The target is a polymerase nucleotidyl transferase domain-containing protein from Alphaproteobacteria, possibly a single domain of it: MAETATSDLLEKVLDTLRRSQSDLRREGIVHAAVFGSVARRQERPDSDIDLLVDVDQQASTIDLLDIIRLERLLSRELGRPVELTVRDRLKPAFRAGVEREAVRAY

The starting binder is a nanobody, numbered sequentially along its chain: QVQLQESGGGLVQPGGSLRLSCAASGSISSSDDMGWYRQAPGKQREPVAISLSDGTTFYAEPVKGRFTISRDNAQNKVYLQMNSLKPEDTAVYYCWLFLGRLFDDSWGQGTQVTVSS

Folding the sequences together gives this model.
Amino acid sequence: MAETATSDLLEKVLDTLRRSQSDLRREGIVHAAVFGSVARRQERPDSDIDLLVDVDQQASTIDLLDIIRLERLLSRELGRPVELTVRDRLKPAFRAGVEREAVRAY
Amino acid sequence: QVQLQESGGGLVQPGGSLRLSCAASGSISSSDDMGWYRQAPGKQREPVAISLSDGTTFYAEPVKGRFTISRDNAQNKVYLQMNSLKPEDTAVYYCWLFLGRLFDDSWGQGTQVTVSS
């Protein structure tokens, strides 16, 4: 039994997102990826999970409260605070860095 | 499966107040997040207020300062106090209870609020 720390959290997050894909798409989340320290495999025990998401443009009525609700659902499922960042709401200057490190779930 | 029942809707004049309540039956926890959504005729359902289990609350911009969400964990109820009502608040209001998954959150049947002179 190997107890490596490599990508265990990253893999757990990716698996959770893939298992929840139908539900997330129903909420308007058409793509989801992990970025930040978890994607770099540099997370600390207290690190947040940073997710980059794409929203269906025809369902572009996703509201701030919808984002909060989804963050709470995912945080409870994953046992750590989750922060959702909508790709199109990032300024272009920041987007490139986030996309460069992102690991896609779907 | 938890069942939710909203009450307290009705017809009210602009500037009036209503208090919605939502009773949950079945097994629920004081650690569950709860909230209110609304849907006006011809519009998409939109969130109104969220009460997190730790007591933190969030409100949609159109209702900030006018609506207050509260909960009574001992009675498994959540409330929405709506003051300074406007015609734009006319909608069916739905209670929801977050049950830990992204799908099939419990929703009530809704209660109609009509703000009209």

All structures and outcomes described here are computed predictions, and none has been measured.

Q: Could I50→A + Y59→P, both in the binder's CDR2, boost predicted affinity? The starting design has no reliable pose, so neither old residue has known contacts.

A: No, the pair likely reduces binding. The pose remains uncertain, so contacts cannot explain the drop. The starting design stays as the reference, the best design so far.

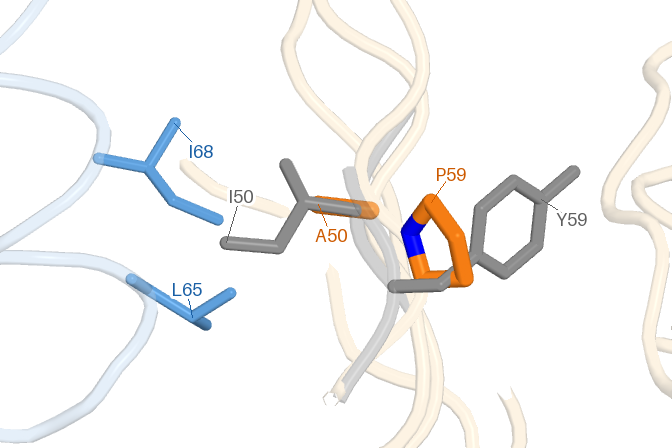
I50→A + Y59→P near target L65 and I68, with the old binder laid onto the new pose; old side chains are gray, new ones orange and target residues blue. Each close-up shows one of several predicted models, with close polar atoms joined by dashes; a bond that most other predictions lack is treated as absent in the text.

Q: Will D32→E in CDR1 + F98→Y + D105→E in CDR3, positions with no established contacts, let the modelled binder engage more strongly?

A: No, it is predicted to engage less strongly. The edits lengthen two acids and add a hydroxyl to a ring, but no dependable pose shows which matters.

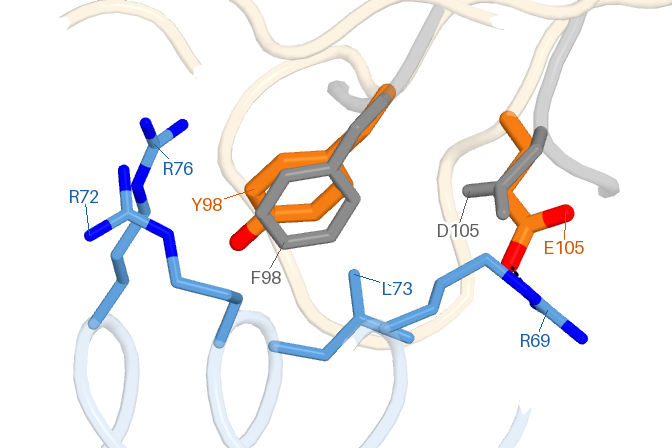
F98→Y + D105→E with target R69, R72, L73 and R76.

Q: Is predicted binding enhanced by D32→S + D33→G in CDR1 + F98→L in CDR3, whose old residues also lack assigned partners?

A: No, it is predicted to diminish, and the pose is still unresolved. Removing two acids may be unhelpful against an arginine-rich target, though no contacts confirm this.

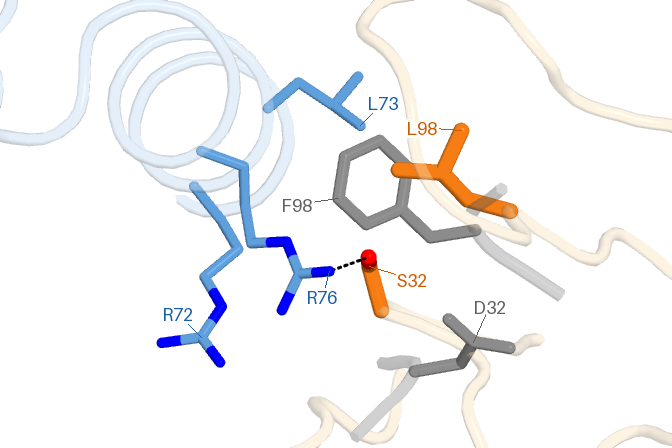
F98→L + D32→S with target R72, L73 and R76.

Q: Claim: D32→E in CDR1 + L102→R in CDR3, neither with known contacts beforehand, gives a better predicted binder than the reference. Agree or disagree?

A: Disagree; it is predicted to be about equal. Binder E32 grazes target R76, and R102 forms a backbone hydrogen bond with target E77. These contacts seem too modest to help, and the edits are dropped.

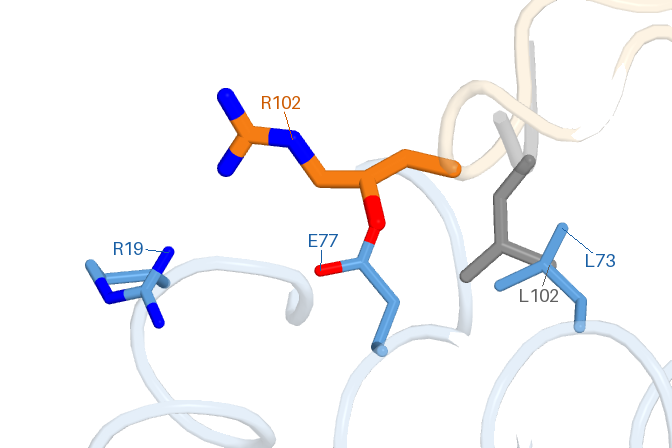
L102→R with target R19, L73 and E77, the old binder laid onto the new pose.

Q: Does S31→D in CDR1 + F98→I in CDR3 make the modelled association less stable? Neither old residue can be placed against the target.

A: No, it is predicted to become more stable, and this design becomes the reference. Binder D31 and I98 each make a backbone hydrogen bond with target R76, and I98 rests against target L73 and R76. An acid may suit this positive region while a compact hydrophobe fits the helix surface, but their effects cannot be separated.

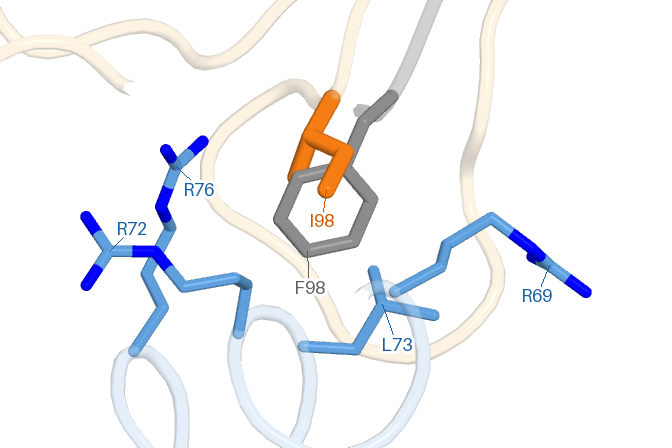
F98→I with target R69, R72, L73 and R76.

Q: Could D33→E + I50→L + L52→E boost predicted affinity? Binder D33 forms a salt bridge with target R72, L52 lies against that arginine, and I50 covers target L65 and I68.

A: No, binding likely falls sharply, and no reliable pose survives. Even conservative swaps change reach and branching, and a new acid beside position 33 could repel its neighbour.

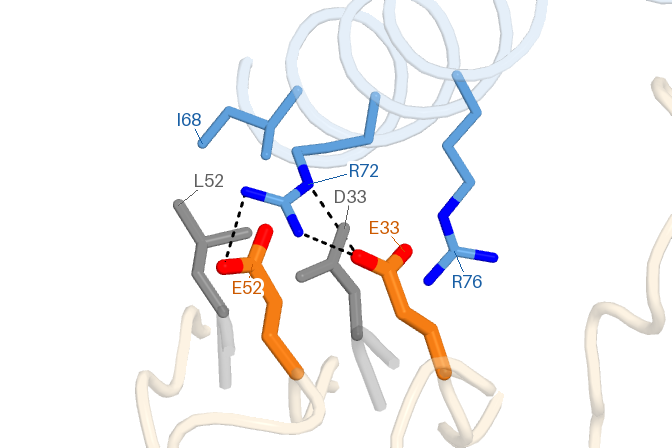
D33→E + L52→E with target I68, R72 and R76.

Q: Will D33→Y + L52→R, replacing the binder's salt bridge and packing contact with target R72, let it engage more strongly in the model?

A: No, far less strongly, by prediction. The pose becomes uncertain. Losing an acid and placing a positive charge beside target R72 plausibly turns attraction into repulsion.

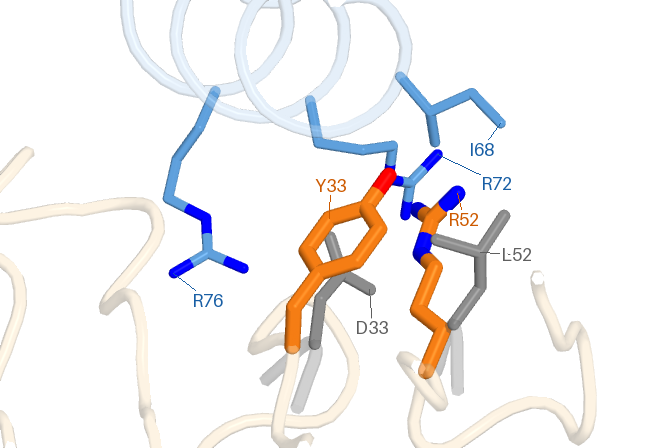
D33→Y + L52→R with target I68, R72 and R76, the variant laid onto the earlier design's pose.

Q: Is predicted binding enhanced by F58→S + L99→M? Binder F58, in CDR2, sits against target L65 and I68, while L99, in CDR3, skims target R76.

A: No, it is predicted to be essentially unaltered, so the reference stays. Binder S58 only brushes the two hydrophobes, M99 still skims target R76, and I98 loses its backbone hydrogen bond. The ring at position 58 appears dispensable here.

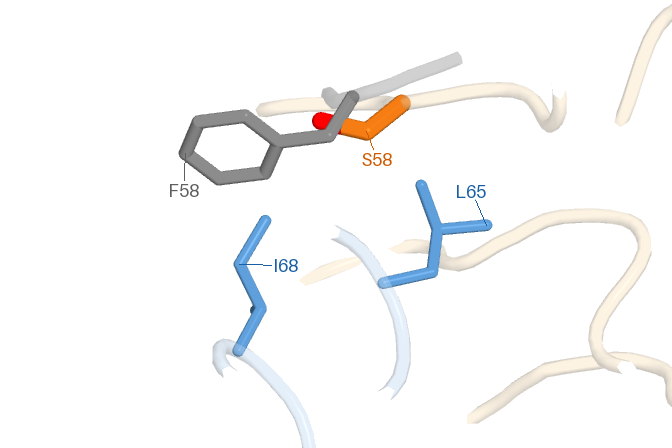
F58→S with target L65 and I68.

Q: Claim: I98→W + D105→Y gives a better predicted binder. Agree or disagree? Binder I98 packs against target L73 and R76, with a backbone hydrogen bond to the latter, and D105 forms a salt bridge with target R69.

A: Disagree; it is predicted to bind worse, with no trustworthy pose. Tryptophan may crowd the helix, and tyrosine cannot supply the charge that paired with target R69.

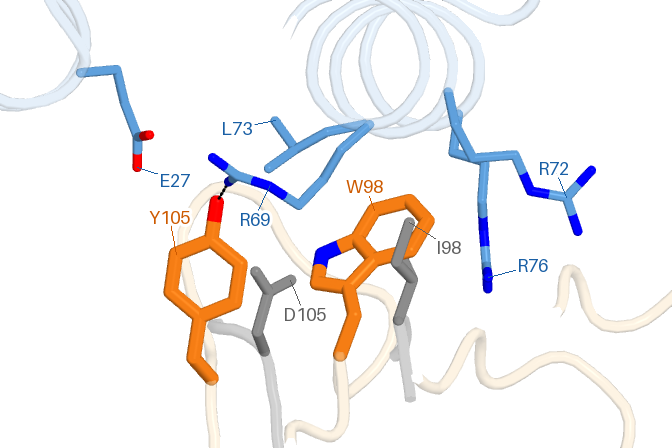
I98→W + D105→Y with target E27, R69, R72, L73 and R76.

Q: Does F58→M + Y59→E make the modelled association less stable? Binder F58 covers target L65 and I68, and Y59 just reaches target L65.

A: No, predicted stability is about the same, and the edits are dropped. Binder M58 keeps both contacts and adds target L64, while E59 stays peripheral. Binder S53 gains a hydrogen bond to target R72 as I98 loses its bond to target R76, changes that may offset each other.

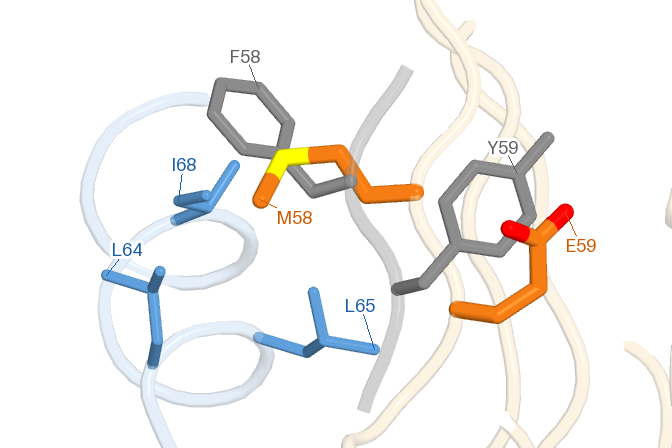
F58→M + Y59→E with target L64, L65 and I68.

Q: Could W96→D + F103→R, both in CDR3, boost predicted affinity? Binder W96 lies against target R69, and F103 nestles among target D23, L24, L70 and L73.

A: No, the pair likely reduces binding greatly, and the pose is no longer reliable. Although the new charges look complementary to target R69 and D23, they probably cannot replace broad aromatic packing, and burying a charge among leucines is costly.

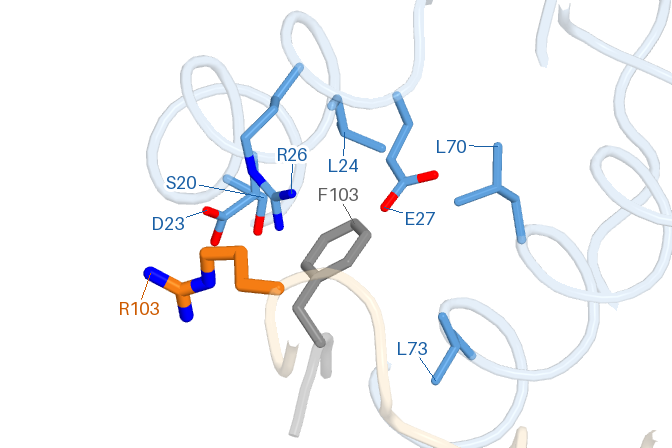
F103→R with target S20, D23, L24, R26, E27, L70 and L73, the variant laid onto the earlier design's pose.

Q: Will D32→N + D105→E let the modelled binder engage more strongly? Binder D32 forms a salt bridge with target R76, and D105 forms one with target R69.

A: Yes, it is predicted to engage more strongly, and this becomes the reference. Binder E105 keeps its salt bridge and also packs against target L73, despite nearing the like-charged target E27. Binder N32 only grazes target R76, and I98 loses its backbone hydrogen bond. Glutamate's extra reach may help, but D105→E also appeared in an earlier, weaker design and is never tested alone.

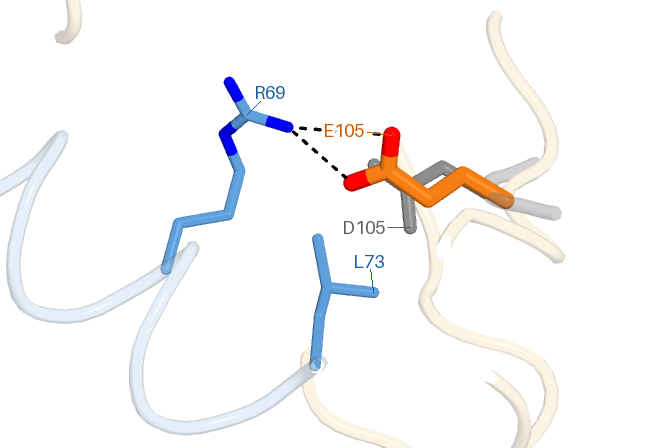
D105→E with target R69 and L73.

Q: Is predicted binding enhanced by D31→V + I98→W + R101→A? Binder D31 has a backbone hydrogen bond with target R76, I98 rests on target L73, and R101 brushes target L73 and E77.

A: No, it is predicted to be greatly diminished, with no dependable pose. Both designs containing W98 fare poorly, which suggests limited room there, although losing the acid near target R76 could also be responsible.

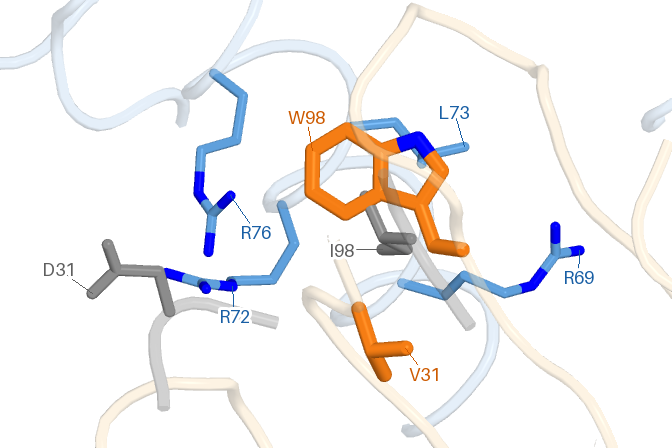
I98→W + D31→V with target R69, R72, L73 and R76.

Q: Claim: D31→S + L52→Q + G100→A gives a better predicted binder. Agree or disagree? Binder D31 has its backbone hydrogen bond with target R76, L52 leans on target R72, and G100 lightly touches target R76.

A: Disagree; it is predicted to bind far worse, and its pose is uncertain. It removes an acid, makes a packing residue polar and restricts a flexible glycine, any of which might unsettle the hold on these arginines.

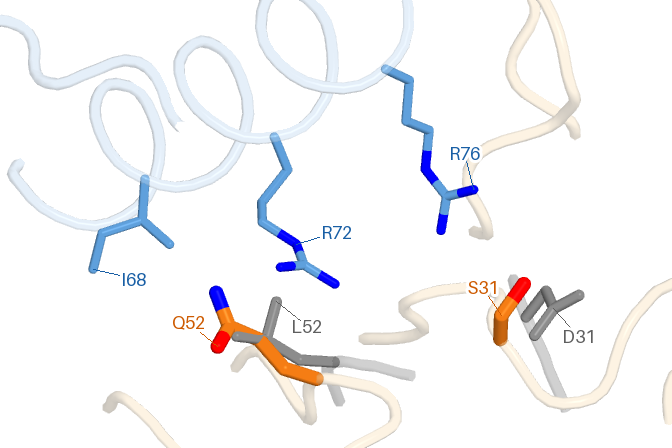
L52→Q + D31→S with target I68, R72 and R76.

Q: Does R101→P + F103→G make the modelled association less stable? Binder R101 skims target L73 and E77, while F103 packs among target D23, L24, E27, L70 and L73.

A: No, it is predicted to become much more stable, giving a new reference. Binder P101 grazes target R76 and E77, and G103 grazes target L73 and R76. Binder L102 loses its packing on target L73 and L74 and its backbone hydrogen bond to target E77. In exchange, binder G100 gains a backbone hydrogen bond with target R76, and framework W107 settles against target R69. Proline and glycine probably reshape CDR3 into a better fit that outweighs the lost packing.

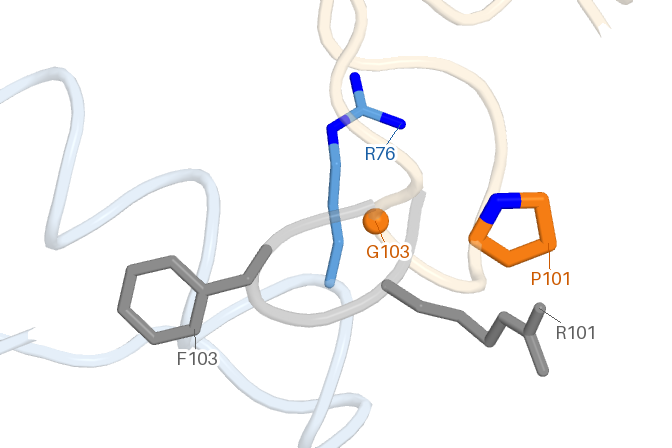
F103→G + R101→P with target R76, the old binder laid onto the new pose.

Q: Could F58→Y + L99→W boost predicted affinity? Binder F58 packs against target L65 and I68, and L99 has only a glancing contact with target R76.

A: No, binding likely drops sharply. Both new residues keep the old contacts, but binder G100 loses its bond to target R76 and W107 its packing on target R69. The added bulk may shift the fit, though the local contacts do not show how.

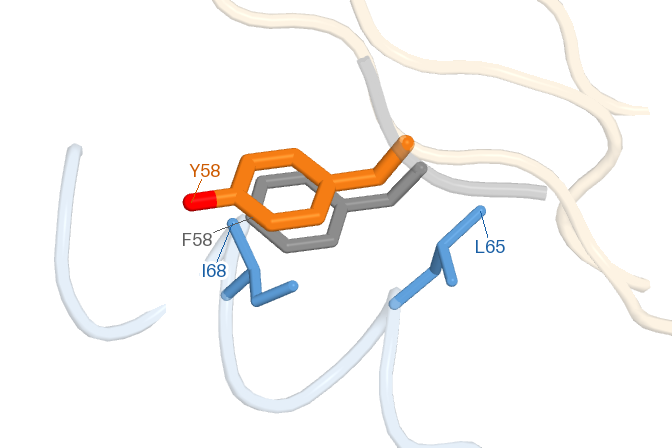
F58→Y with target L65 and I68.

Q: Will L99→W + L102→P + D104→G, all in CDR3, let the modelled binder engage more strongly? Binder L99 brushes target R76, L102 brushes target R76 and E77, and D104 has no consistent partner.

A: Yes, more strongly, by prediction, and all three edits enter the reference. Binder W99 still brushes target R76, P102 makes no lasting contact, G104 skims target L73, and I98 loses packing on target R72. Contacts do not explain the gain, which may come from loop shape. Tryptophan at 99 is evidently tolerated in this setting.

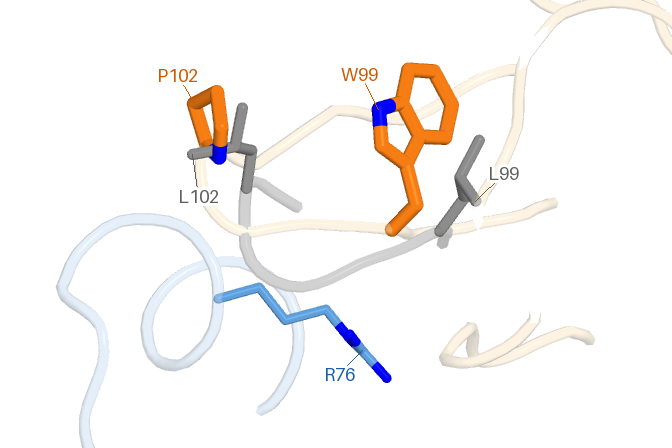
L102→P + L99→W with target R76.

Q: Is predicted binding enhanced by F58→T + I98→L? Binder F58 lies against target L65 and I68, and I98 against target L73 and R76.

A: No, it is predicted to diminish, so the reference stays. Binder T58 and L98 keep those contacts, and L98 adds target R72, leaving the drop unexplained. Since serine was tolerated at 58 earlier, altered branching at 98 is a possible cause.

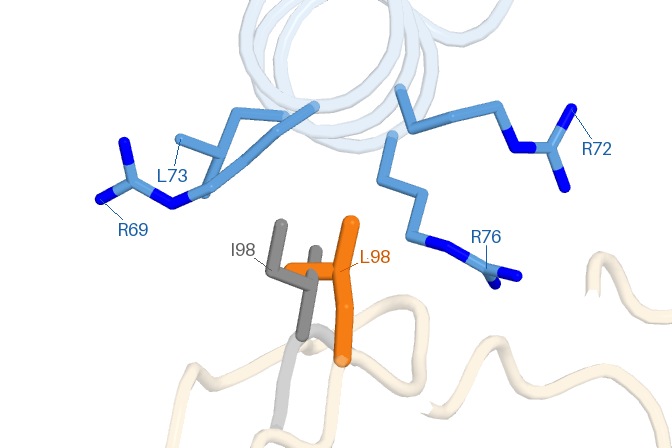
I98→L with target R69, R72, L73 and R76.

The best design carries S31→D + D32→N + F98→I + L99→W + R101→P + L102→P + F103→G + D104→G + D105→E. It has a confidently modelled interface and is predicted to bind far better than the start: QVQLQESGGGLVQPGGSLRLSCAASGSISSDNDMGWYRQAPGKQREPVAISLSDGTTFYAEPVKGRFTISRDNAQNKVYLQMNSLKPEDTAVYYCWLIWGPPGGESWGQGTQVTVSS

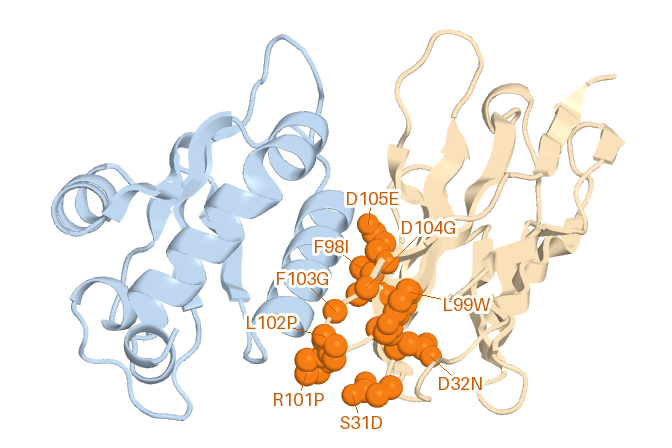
The final complex, target pale blue and binder pale orange, with side chains that differ from the start as orange spheres.

The predictions favor a binder that meets the target's helical arginines with both acids and packing. Binder D31 pairs with target R76, D33 with R72 and R76, and E105 with R69. Binder W96 and W107 lie against target R69, and L52 against target R72. Compact hydrophobes suit the neighbouring surface: binder I98 on target L73 and R76, and I50 on target L65 and I68, alongside the more tolerant position 58. In the framework, binder Y37 hydrogen-bonds to target D66, Q44 bonds to the backbone of target A59, R45 pairs with target E27, and P47 rests on target D63, L65 and D66.

The predictions also favor proline and glycine across binder positions 100 to 104, with G100 making a backbone hydrogen bond to target R76. They weigh against removing the acids at 31, 33 or 105, polar or charged residues at 52, tryptophan at 98, and charged replacements for the aromatics at 96 and 103. These preferences all come from combined edits, so each single position remains an inference.